Student: The target is DOPA 4,5-dioxygenase from Pseudomonadota, with this sequence: MKLDPEAIGEFHAHVYYDEASRPRAAALREAIVGRFGEAVRMGRWRDQPVGPHPQAMYQVVFPAALFGEIVPWLMASRDGLDVLVHPSSGLSDLLDHSAGAIWLGRSLSLDLSAFKREAAAD

The starting design is a 75-residue minibinder: SEEERERRRYYREVYLIALKLYIKWVDDDELSVAEFRFAIGLIEFLLKYAELSEEERADHEKMKRQLEIGLKEAQ

How does it sit on the target?

Tutor: Every structure and effect here comes from a computed model of the interface, not from measurement. The binder uses its first and third helices. On helix 1, R12, Y15, L16 and L19 face the target's C-terminal stretch, around R117 and E118, while Y22, W25 and V26 meet the target loop carrying V50 and G51. Just past that helix, binder D28 pairs with target R44 and R46. Helix 3 runs from target R117 past S113 and D111 to the same loop.

Student: What does A34S do in the binder's second helix?

Tutor: It is predicted to be tolerated, with essentially no change. Neither alanine nor serine keeps a steady contact with the target, so the added hydroxyl apparently has nothing to engage. The starting design remains the parent, the best design so far, on which the next candidate is built.

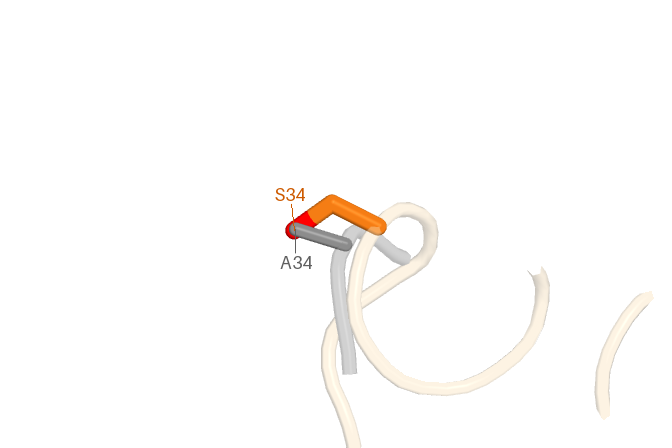
Binder mutation A34S, with the old side chain gray and the new one orange; target residues, blue in close-ups, are too distant to appear here. Throughout, dashed lines are the polar contacts of just the one model drawn; the text follows the consensus of the predictions, so the two can differ.

Student: And V26Q, near the end of helix 1?

Tutor: That is predicted to weaken binding greatly. Valine rests against target G51, and its backbone hydrogen-bonds to target R46. With glutamine, the binder cannot be placed reliably, so there are no new contacts to interpret. A longer, polar side chain may fit poorly so close to the target's backbone.

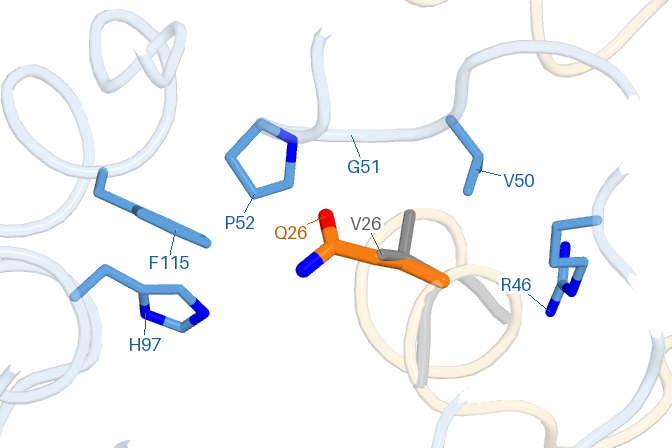
Binder mutation V26Q, with target R46, V50, G51 and P52.

Student: What about its neighbour, W25E?

Tutor: This too is predicted to be very damaging. Tryptophan lies against target V50 while its backbone bonds to target R46. The glutamate candidate has no dependable bound arrangement, so I can only infer that a smaller, charged group is a poor substitute for the broad ring covering that valine.

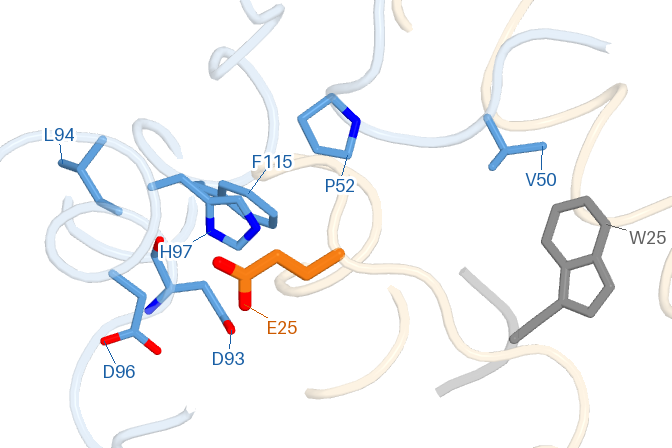
Binder mutation W25E, overlaid on the parent's pose, with target V50, P52, H97 and F115.

Student: How does D27H fare?

Tutor: It is predicted to boost binding greatly, and this candidate becomes the parent. Aspartate offers only a backbone hydrogen bond to target Q59. Histidine hydrogen-bonds to target D93 and leans against target F115. Replacing a negative charge near D93 with a ring that can donate a hydrogen bond plausibly explains the gain, although contacts also shift further along helix 1.

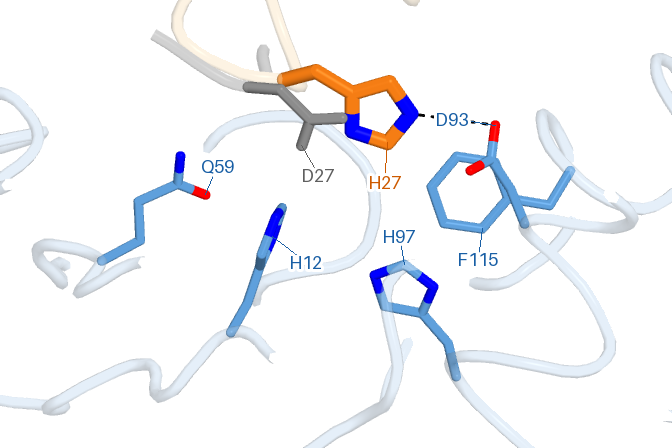
Binder mutation D27H, with target Q59, D93, H97 and F115.

Student: With H27 in place, what does D59T do on helix 3?

Tutor: Predicted binding stays about level, so the parent keeps D59. Aspartate forms a salt bridge with target R117, whereas threonine hydrogen-bonds to target S113 and nestles against S113 and A114. The new contacts may roughly repay the lost charge pair.

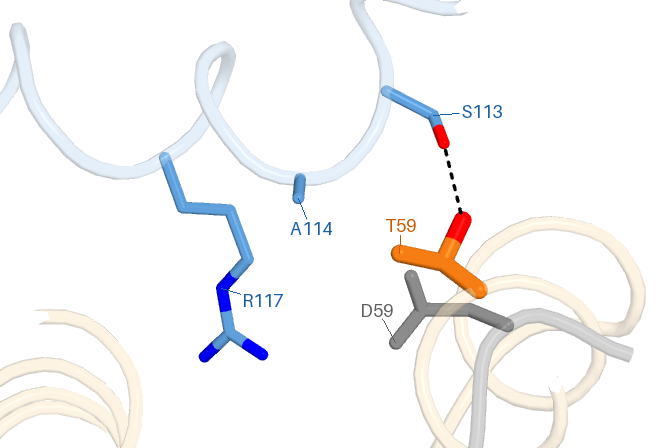
Binder mutation D59T, with target S113, A114 and R117.

Student: Back on helix 1, what about Y15E?

Tutor: It is predicted to strengthen binding, and it joins D27H in the parent. Tyrosine simply lies against target R117, but glutamate forms a salt bridge with it, which probably suits the positive arginine better. Binder R12 also regains hydrogen bonds to the backbone of target R117 and E118, though some packing is lost, including that of binder H27 against target F115.

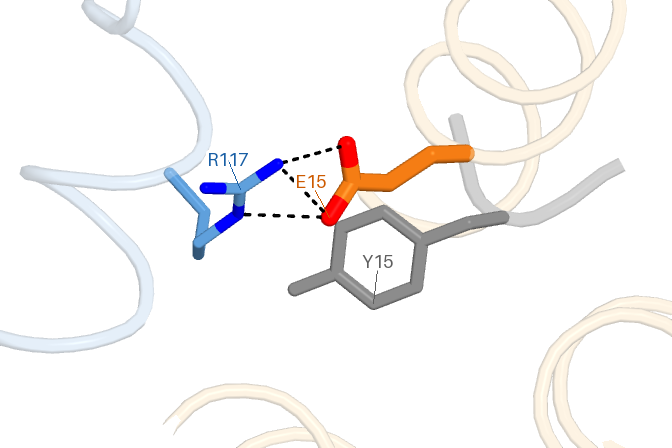
Binder mutation Y15E, with target R117.

Student: What happens with R12L, a turn earlier on that helix?

Tutor: The mutation is predicted to diminish binding. Binder R12 hydrogen-bonds to the backbone of target R117, E118 and A120 and forms a salt bridge with target D122. Leucine's side chain can do neither and finds no lasting contact. Those polar interactions seem to outweigh the cost of placing a positive charge near target R117.

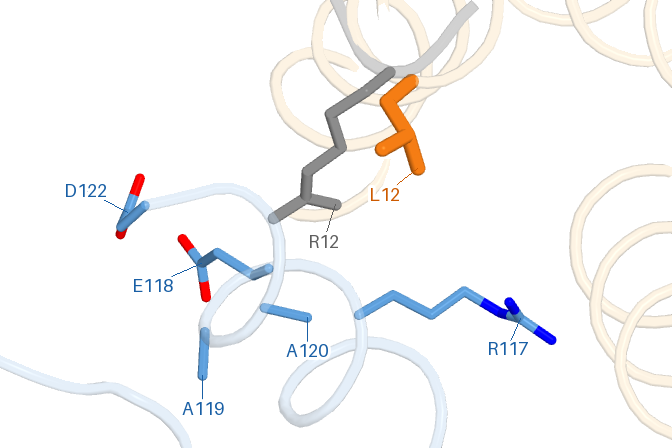
Binder mutation R12L, with target R117, E118, A120 and D122.

Student: And D28Q, in the loop after helix 1?

Tutor: It is predicted to be damaging. Aspartate makes salt bridges with target R44 and R46 and a hydrogen bond to the R44 backbone. Glutamine hydrogen-bonds to R46 and still touches target Q59, but it is neutral and loses the salt bridges. This arginine-rich patch appears to prefer a negative charge.

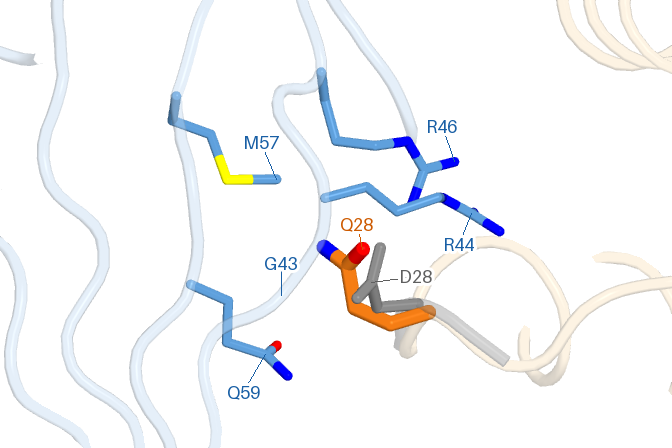
Binder mutation D28Q, with target G43, R44, R46 and Q59.

Student: How does R12Q compare with the parent?

Tutor: It is predicted to weaken binding, so R12 stays. Although glutamine can donate hydrogen bonds, it keeps no steady hold on the target's tail, where arginine engages both the backbone and D122. Together with the leucine result, this suggests that the position needs arginine's reach, its charge, or both.

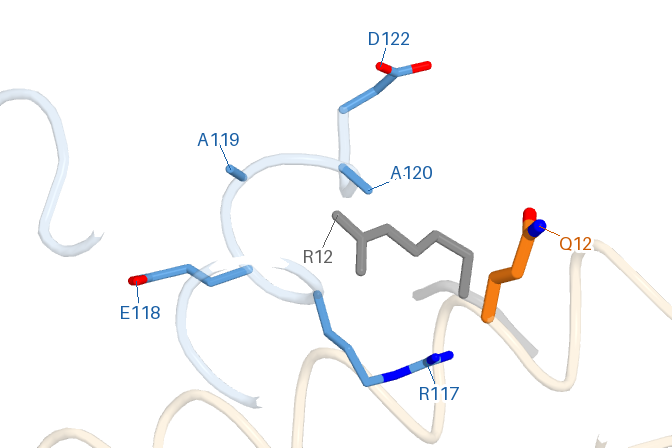
Binder mutation R12Q, with target R117, E118, A120 and D122.

Student: What does V26H do?

Tutor: It is predicted to diminish binding sharply. Histidine touches target G51, as valine does, and also target P52, H53 and F115. However, binder H27 loses its backbone bond to target Q59, and binder D28 loses its packing against target G43 and R44. The larger ring may push the end of the helix out of place. Since glutamine also fares badly, this position seems to need a compact, nonpolar residue.

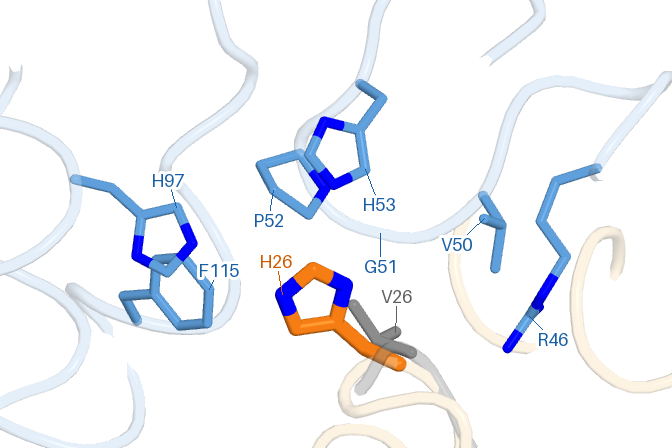
Binder mutation V26H, with target G51, P52, H53 and F115.

Student: Over on helix 3, what about Q66W?

Tutor: That one is predicted to be severely damaging. Glutamine hydrogen-bonds to the backbone of target P49 and G51. Tryptophan covers the same loop without making those bonds, and binder Y22 also loses its bond to G51. The loop's exposed backbone probably needs polar partners, which extra bulk does not replace.

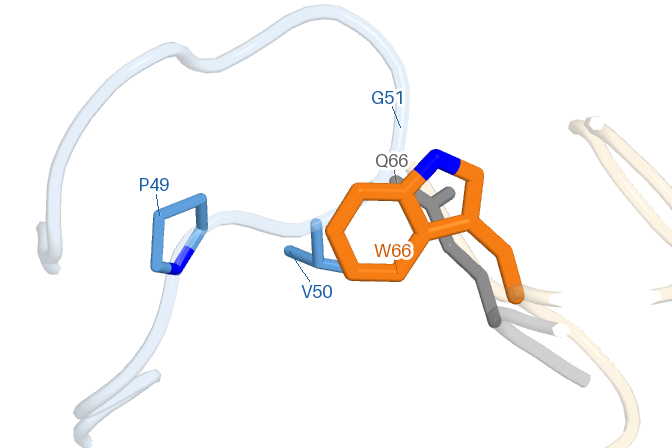
Binder mutation Q66W, with target P49, V50 and G51.

Student: E56R reverses a charge on that helix. What follows?

Tutor: It is predicted to be tolerated, with no real gain or loss. Glutamate's salt bridge with target R117 gives way to two positive charges close together, though the side chains still lie against each other. The contacts do not explain why that costs so little.

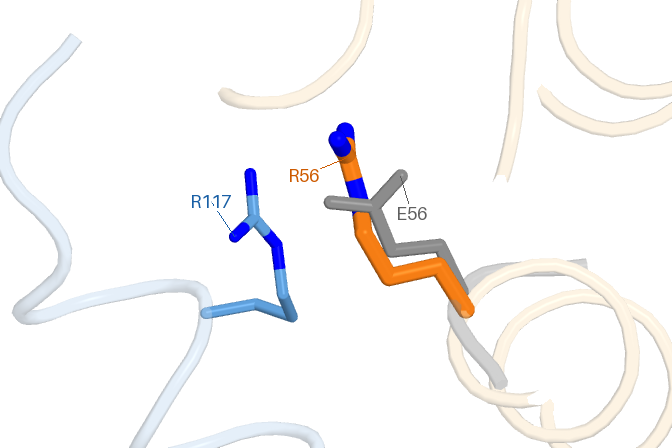
Binder mutation E56R, with target R117.

Student: And E56F at the same position?

Tutor: Again, predicted binding hardly moves, and the parent keeps E56. Phenylalanine gives up the salt bridge but stays in contact with target R117. Acidic, basic and aromatic residues all fare alike, suggesting that charge matters little at this position.

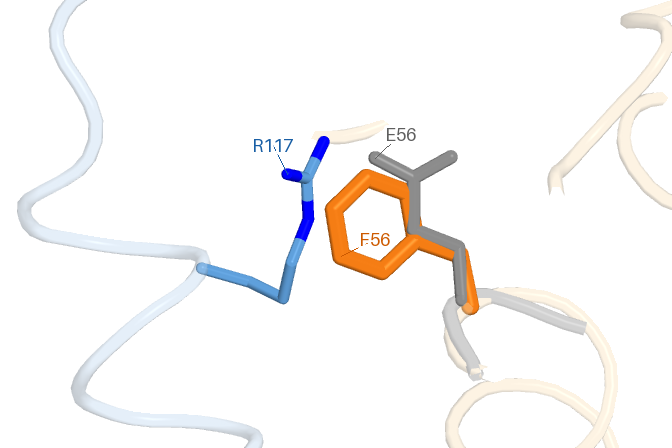
Binder mutation E56F, with target R117.

Student: What about I23F on helix 1?

Tutor: This mutation is predicted to weaken binding. Isoleucine sits against target F115 and E118, and phenylalanine extends to target A114 as well. Some contacts appear elsewhere, but binder L19 loses touch with A114, and binder H27 loses its backbone bond to target Q59. The ring may crowd its neighbours and alter how the helix sits.

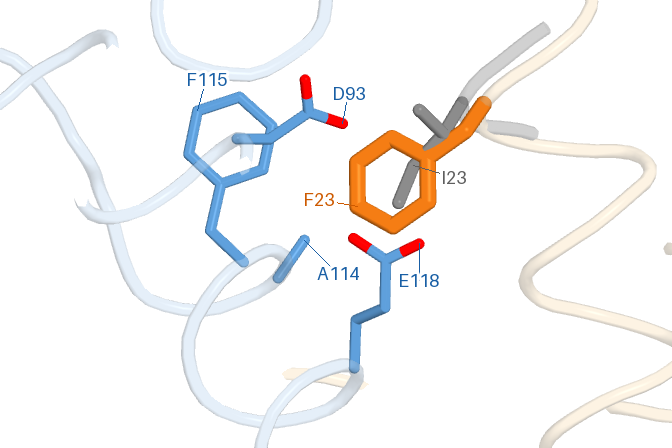
Binder mutation I23F, with target D93, A114, F115 and E118.

Student: How does D59T fare on the present parent, which carries Y15E+D27H?

Tutor: Here it is predicted to be advantageous, and it is carried forward. In this parent, D59 only touches target S113 and has no salt bridge with target R117. Threonine adds a hydrogen bond to S113 and contact with target A114, while binder K62 and I69 settle against target D111 and Q48, respectively. The earlier parent, where this swap makes no difference, lacks only Y15E. With binder E15 now pairing with R117, the aspartate is probably cheaper to give up.

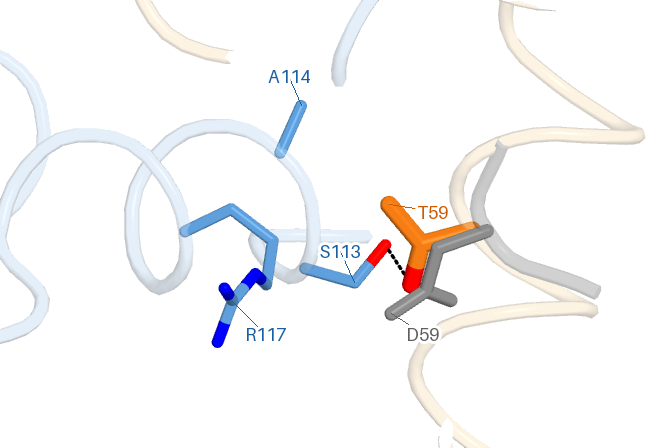
Binder mutation D59T in the Y15E+D27H parent, with target S113, A114 and R117.

Student: And E30L, in the loop after helix 1?

Tutor: It is predicted to leave binding about the same, so it is not kept. Glutamate only grazes target R44, and leucine rests against it more fully, but that contact apparently adds little.

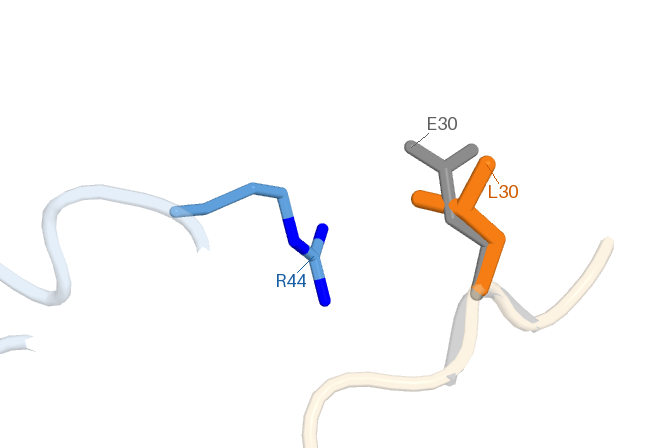
Binder mutation E30L, with target R44.

Student: Which candidate ranks highest overall?

Tutor: The one carrying Y15E+D27H+D59T. It is predicted to bind far more strongly than the starting design, and its interface is modelled with confidence. Its sequence is: SEEERERRRYYREVELIALKLYIKWVHDDELSVAEFRFAIGLIEFLLKYAELSEEERATHEKMKRQLEIGLKEAQ

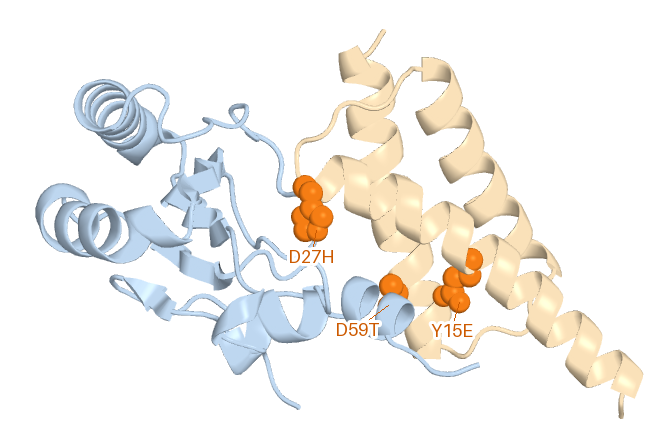
The whole final complex, with the target pale blue, the binder pale orange and the side chains of Y15E+D27H+D59T as orange spheres.

Student: So what does this target want from a binder?

Tutor: The predictions favor a close fit at the end of binder helix 1: isoleucine at 23, a broad aromatic ring at 25 against target V50, and a compact valine at 26 against target G51. Histidine at 27, hydrogen-bonding to target D93, brings the largest predicted gain.

Around that patch, they favor well-matched polar partners. These are an acid at binder position 28 for target R44 and R46, an acid at 15 for target R117, arginine at 12 for the target's tail, and glutamine at 66 for the backbone of target P49 and G51. Threonine at binder position 59, against target S113 and A114, helps once E15 is present. Binder positions 30, 34 and 56 tolerate the mutations tried.

The predictions disfavor larger side chains at binder positions 23, 26 and 66, even when they touch more of the target. They also argue against replacing the binder's W25 with an acid or removing the charge from its R12 or D28.